Interviewer: The target is transcription factor Pcc1 from Geoglobus.

Target sequence: MRAKIEISGKKDWLRILKEIFVEKPEDRRSRAKVYLTDEKFVIEIIADDLIALRASVNSYLRLIRACIGTLEVIENG

Starting minibinder: NAIVELLATLGSRIQRVMEEEDPEEAERKLRELEEEYLRELEEAGRREPRARENLREFAREARKKFENAIDQVRRR

A model of the two together, with the target as the first chain:
Amino acid sequence: MRAKIEISGKKDWLRILKEIFVEKPEDRRSRAKVYLTDEKFVIEIIADDLIALRASVNSYLRLIRACIGTLEVIENG
Amino acid sequence: NAIVELLATLGSRIQRVMEEEDPEEAERKLRELEEEYLRELEEAGRREPRARENLREFAREARKKFENAIDQVRRR
């Protein structure tokens, strides 16, 4: 099963997101490819089933939320 | 900004340690890096209390990345 997360936003923040993500070590049930285009930060996920896909997507979203929330505080403070 | 640099270097710090070919040495370096990195995150939260909750959440996810890296090294 496949999913794709695309995030648009401030170019500097997308660059920071790209640097945070080491490609996830190969789990038995999922793997991901992380890259930056001119306008987007992209995560492409391949998982064996829906349970593994959901777990992977949720993990990435939590990390992105924590990072972006921190950057918002730093920039606006 | 020191906090920005701390966040931005997580991936590269892990990746560099993963270049160690000896699994025992790689695991030792990963555990040392984990302890040091999490300590720096805690200090960042003290210096910027407004970001503390987000930095704690980031630390929880960073621990998972370190555990995954250690598991990968052990499977070599």

Designer: All structures and binding outcomes here are computational predictions, not measurements.

Interviewer: What do the binder mutations A8K, in helix 1, and N54Y, in helix 3, do?

Designer: Predicted affinity increases, and this becomes the current lead. A8 hardly reached the target, whereas K8 lies against target I16 and forms a salt bridge with E19. Y54 gives up a hydrogen bond to the target's G69 backbone but spreads its ring over A66, G69 and V73. This step cannot divide the credit.

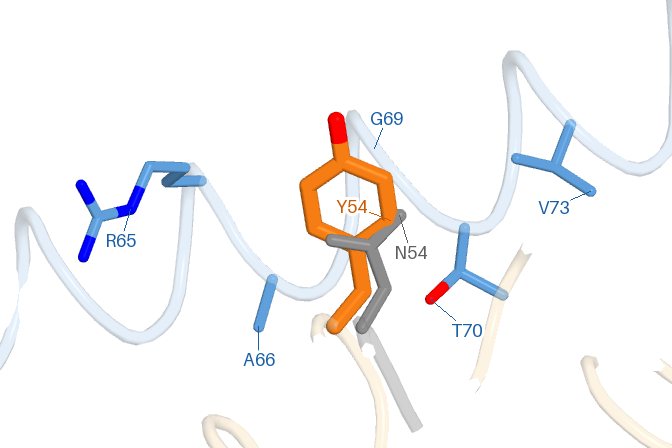
N54Y beside target A66, G69 and V73, with the old side chain gray, the new one orange and target residues blue. These views use one predicted model apiece and draw its polar contacts as dashes; the text counts only contacts that most of the models share.

Interviewer: What about R50V, in helix 3?

Designer: It is predicted to bind far more weakly. Arginine rested on target V73, while the shorter valine only grazes T70. The binder shifts, and its helix 1 loses contacts with target I16, T70 and I74.

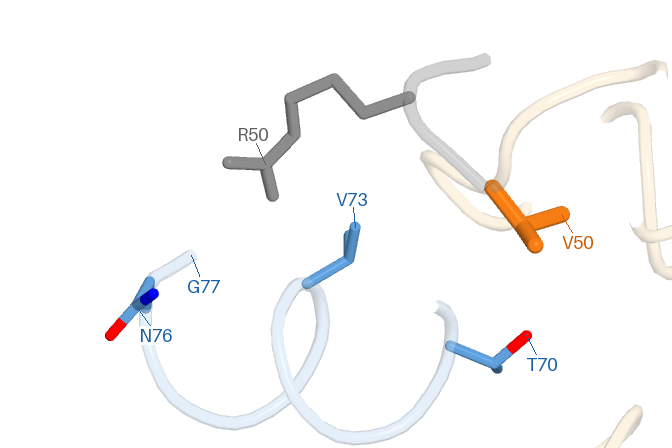
R50V near target T70, V73, N76 and G77.

Interviewer: And Y54M with R75Y, both in helix 3?

Designer: Predicted affinity decreases sharply. Methionine stays over target A66 and G69 but loses V73. Y75 removes a like-charge pairing with target R28, yet scarcely touches it. Either change could be responsible.

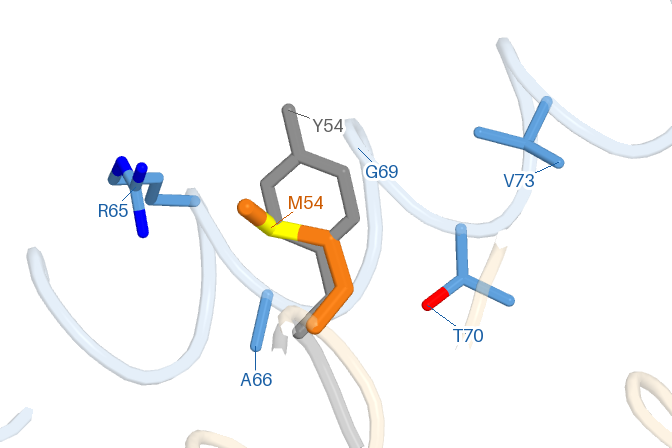
Y54M against target A66, G69, T70 and V73.

Interviewer: How does Y54H fare alone?

Designer: It is predicted to weaken binding. Histidine keeps target A66 and G69 but meets T70 instead of V73. I infer that tyrosine's larger, less polar ring better covers the shallow patch left by alanine and glycine.

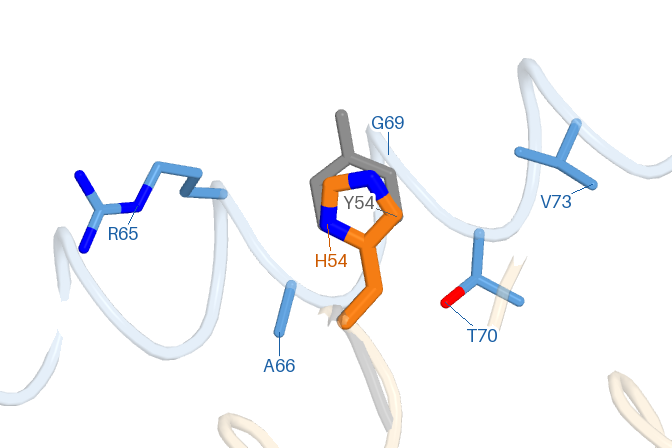
Y54H beside target A66, G69, T70 and V73.

Interviewer: Next, I3N in helix 1 and E61I in helix 3?

Designer: The pair is predicted to be strongly deleterious. N3 still touches target I74, though a polar amide is a poorer match for it. I61 keeps target L63 but loses glutamate's hydrogen bond to S59 and salt bridge with R62.

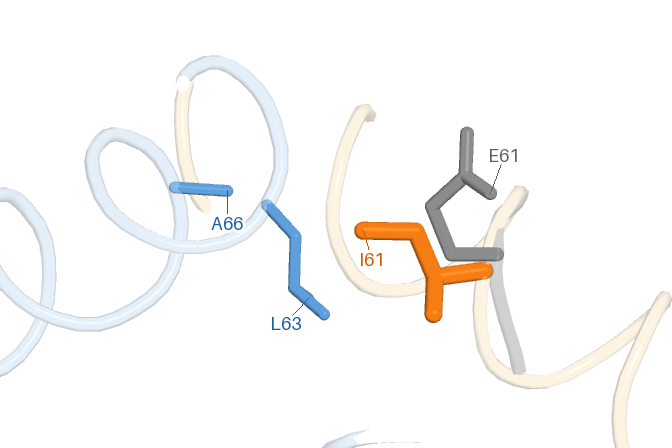
E61I near target L63 and A66, with the old binder laid onto the new pose.

Interviewer: What happens with Y54T and E61L?

Designer: That design is far inferior by the score. It removes both an aromatic ring and a charge, but its placement on the target is too uncertain for contacts to explain the result.

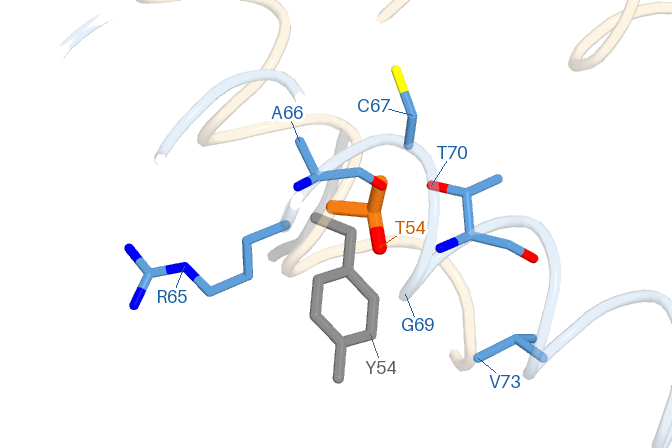
Y54T near target A66, G69 and V73, with the variant laid onto the earlier design's pose.

Interviewer: And K8A together with Q72N, in helix 3?

Designer: Predicted affinity decreases. Returning to alanine removes the salt bridge with target E19 and most contact with I16. Binder residue 72 only brushes the target's loop either way, so losing lysine is the likelier cause.

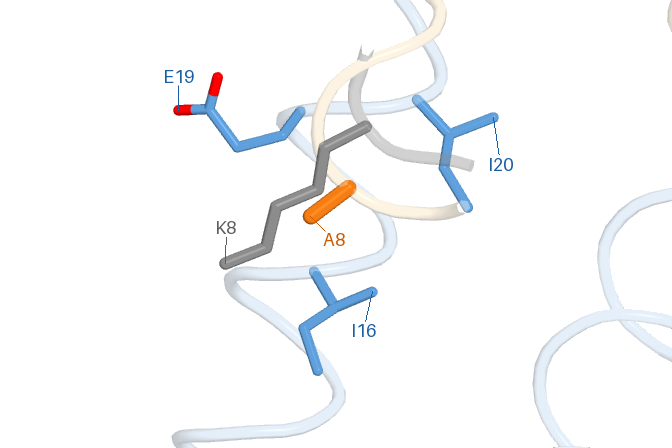
K8A opposite target I16, E19 and I20.

Interviewer: What about K29R in helix 2 with N68L in helix 3?

Designer: This step is predicted to be neutral and is not kept. Neither side chain at binder position 29 steadily engages the target. L68 stays against target P25 and exchanges E26 for D27.

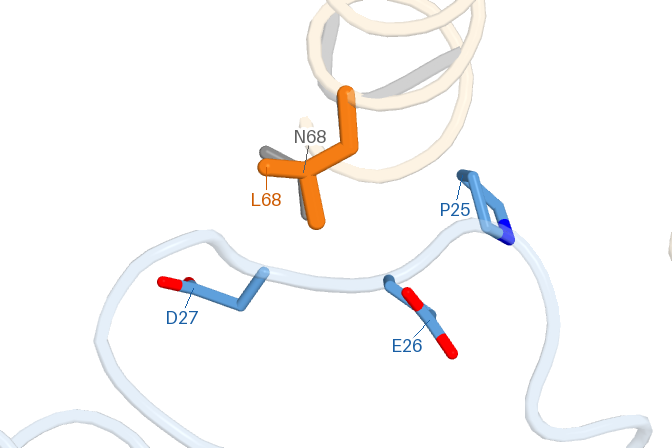
N68L beside target P25, E26 and D27.

Interviewer: What does A69I do in helix 3?

Designer: The variant is predicted to bind more weakly. Alanine sat against target P25, but isoleucine finds no stable contact, and binder I14 and M18 also lose that proline. There may be room for only a small side chain.

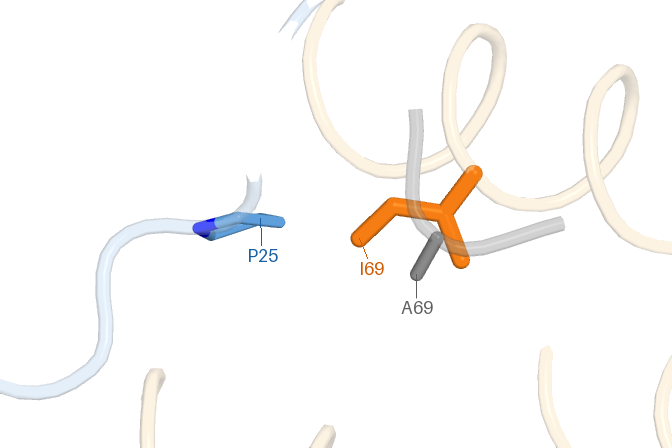
A69I near target P25.

Interviewer: And K65W, in the same helix?

Designer: It is predicted to bind more tightly, and joins A8K and N54Y in the current lead. Lysine only skimmed the surface, whereas tryptophan nestles among target I20, F21, K24, P25 and L63. Its broad ring probably fills a largely hydrophobic hollow between the target's helices and loop. Hydrogen bonds also appear from binder S12 and Q15 to target E23, and from binder Q72 to target E26.

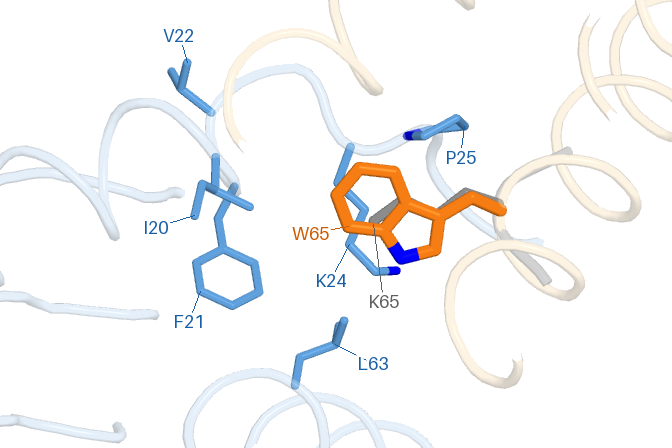
K65W among target I20, F21, K24, P25 and L63.

Interviewer: How do K8H and E61T compare with that lead?

Designer: They are predicted to weaken binding greatly. H8 touches target I16 and I20, and T61 retains target L63, but the salt bridges to E19 and R62 disappear, along with the hydrogen bond to S59. Nonpolar contact apparently does not replace these polar links.

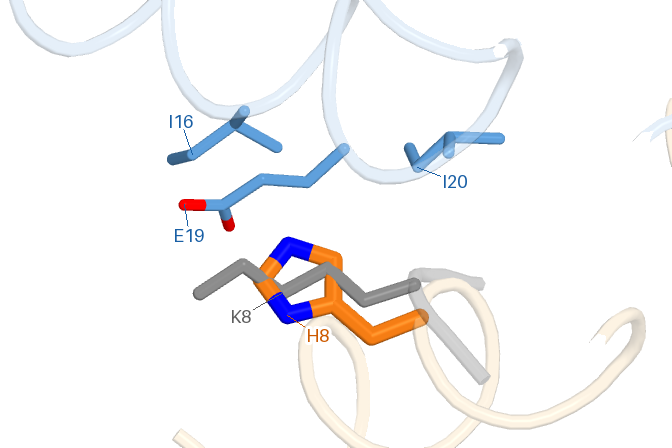
K8H beside target I16, E19 and I20.

Interviewer: What about G11K and I14F, in helix 1?

Designer: Together they are predicted to be deleterious. Glycine made little contact, while K11 reaches target V22 but brings its positive charge near target K18. F14 meets target P25 as isoleucine did, and the hydrogen bonds to target E23 are lost. Repulsion or added bulk could be responsible.

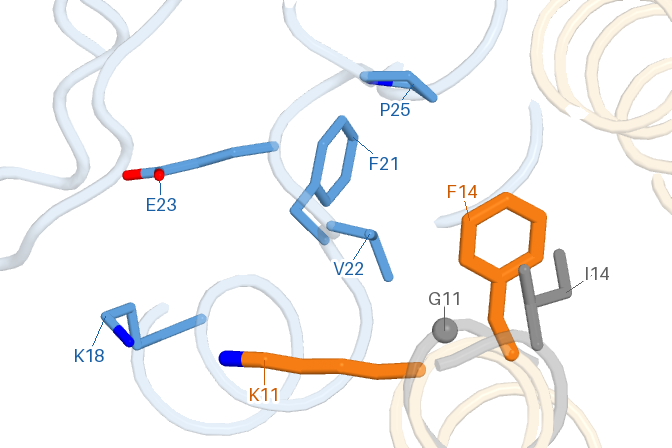
G11K and I14F near target K18, V22, E23 and P25.

Interviewer: And I14R with E61D?

Designer: Predicted affinity decreases steeply. R14 largely lets go of target P25. D61 keeps the negative charge yet loses target S59 and R62, suggesting that aspartate, one carbon shorter, lacks the reach. The two effects are not separated.

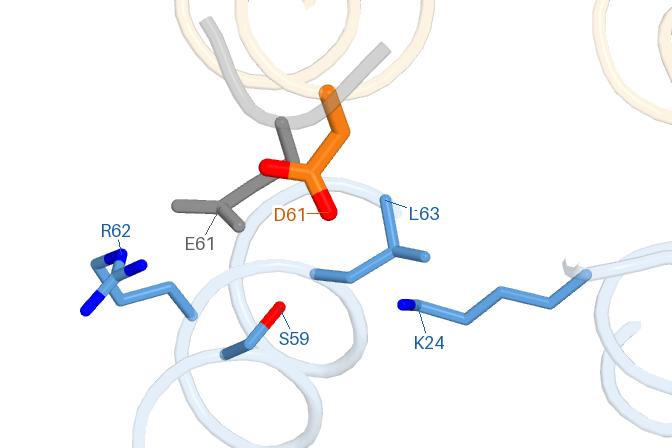
E61D near target S59, R62 and L63.

Interviewer: What comes of K8R with E57V, in helix 3?

Designer: Predicted affinity is essentially unchanged, so the current lead stays. Arginine loses target I16 but preserves the salt bridge with E19. Valine still lies against target R62 and A66 without the bridge to R65, which may therefore be dispensable.

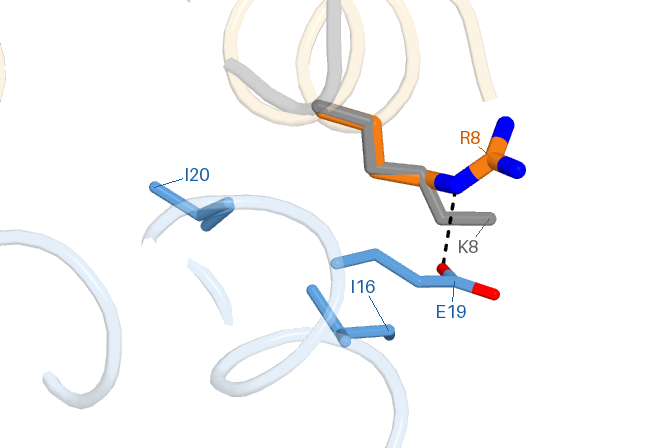
K8R opposite target I16, E19 and I20.

Interviewer: How about Y54I and W65L?

Designer: This variant is predicted to bind much more weakly. I54 trades target V73 for T70, and L65 retains only target K24 from tryptophan's hollow. Both aliphatic replacements plausibly cover their sites less well than the rings.

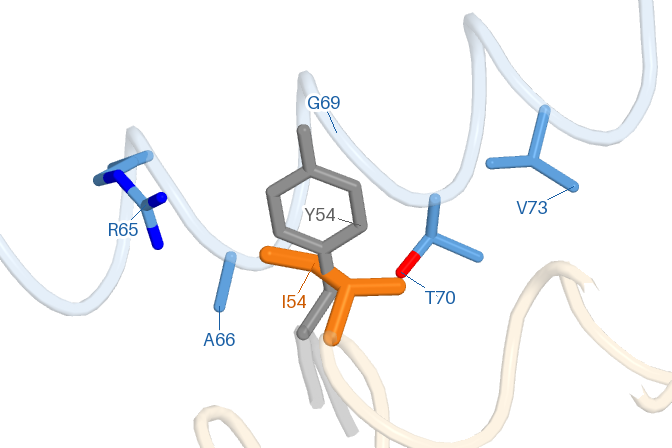
Y54I against target A66, G69, T70 and V73.

Interviewer: And Y54F with E61V?

Designer: The result is inferior by the score. Phenylalanine preserves tyrosine's contacts, including target V73, and adds T70. Valine loses target S59 and R62, making it the likelier cause, though a role for tyrosine's hydroxyl is not excluded.

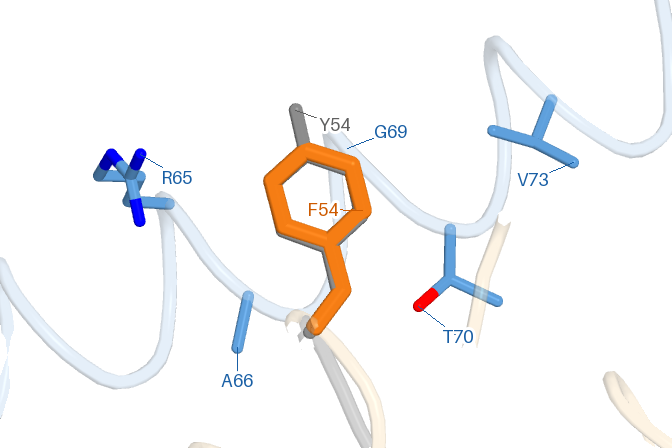
Y54F beside target A66, G69, T70 and V73.

Interviewer: What do I3R and F58Y do?

Designer: They are predicted to be highly deleterious. R3 nearly loses the hydrophobic contact with target I74. In helix 3, Y58 keeps target L63 and C67 but loses I20. Both bring polar groups to nonpolar surfaces, a possible reason for the drop.

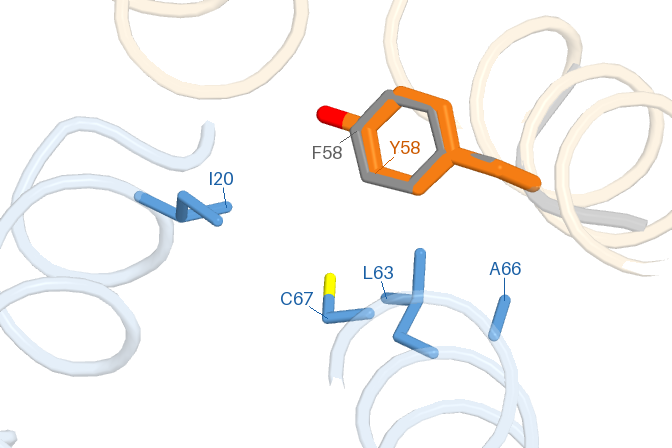
F58Y among target I20, L63, A66 and C67.

Interviewer: And R75M?

Designer: It is predicted to be neutral and is not carried forward. Methionine removes a positive charge near target R28 but makes no lasting contact, and binder D71 loses its salt bridge to that arginine. The effects may cancel.

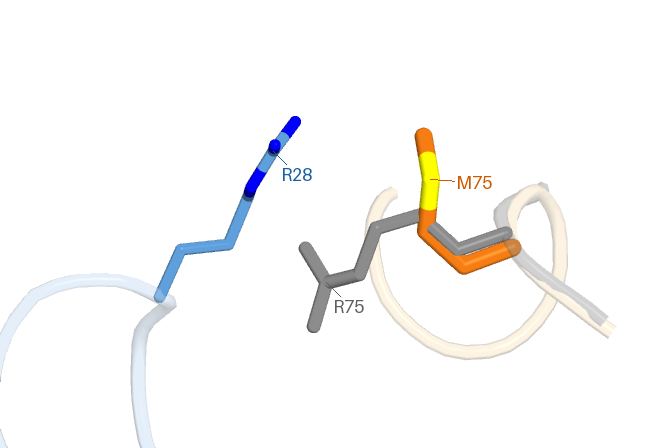
R75M near target R28.

Interviewer: Which design is best overall?

Designer: The one carrying A8K, N54Y and K65W. It is predicted to bind far more tightly than the start, with a confidently modelled interface.

Final sequence: NAIVELLKTLGSRIQRVMEEEDPEEAERKLRELEEEYLRELEEAGRREPRAREYLREFAREARKWFENAIDQVRRR

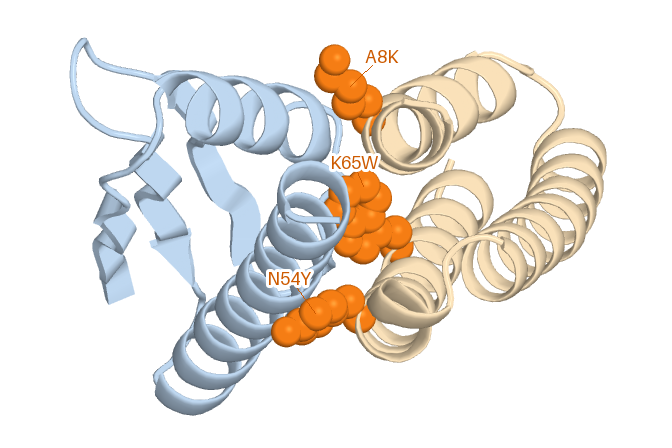
The final complex, with the target pale blue, the binder pale orange and the A8K, N54Y and K65W side chains as orange spheres.

Interviewer: So what does this target want from a binder?

Designer: The predictions favor large aromatics along helix 3: W65 between target I20, F21, P25 and L63, and Y54 across target A66, G69 and V73. Single mutations support both, as well as keeping the binder's long R50 and small A69.

Paired mutations give less direct support to lysine or arginine at binder position 8, facing target E19, and glutamate at 61, reaching target S59 and R62. They also suggest keeping binder I3, I14 and F58 nonpolar.

The predictions argue against replacing the rings at binder positions 54 and 65 with smaller side chains, shortening or neutralizing E61, adding bulk at 69 and, more tentatively, placing a positive charge near target K18.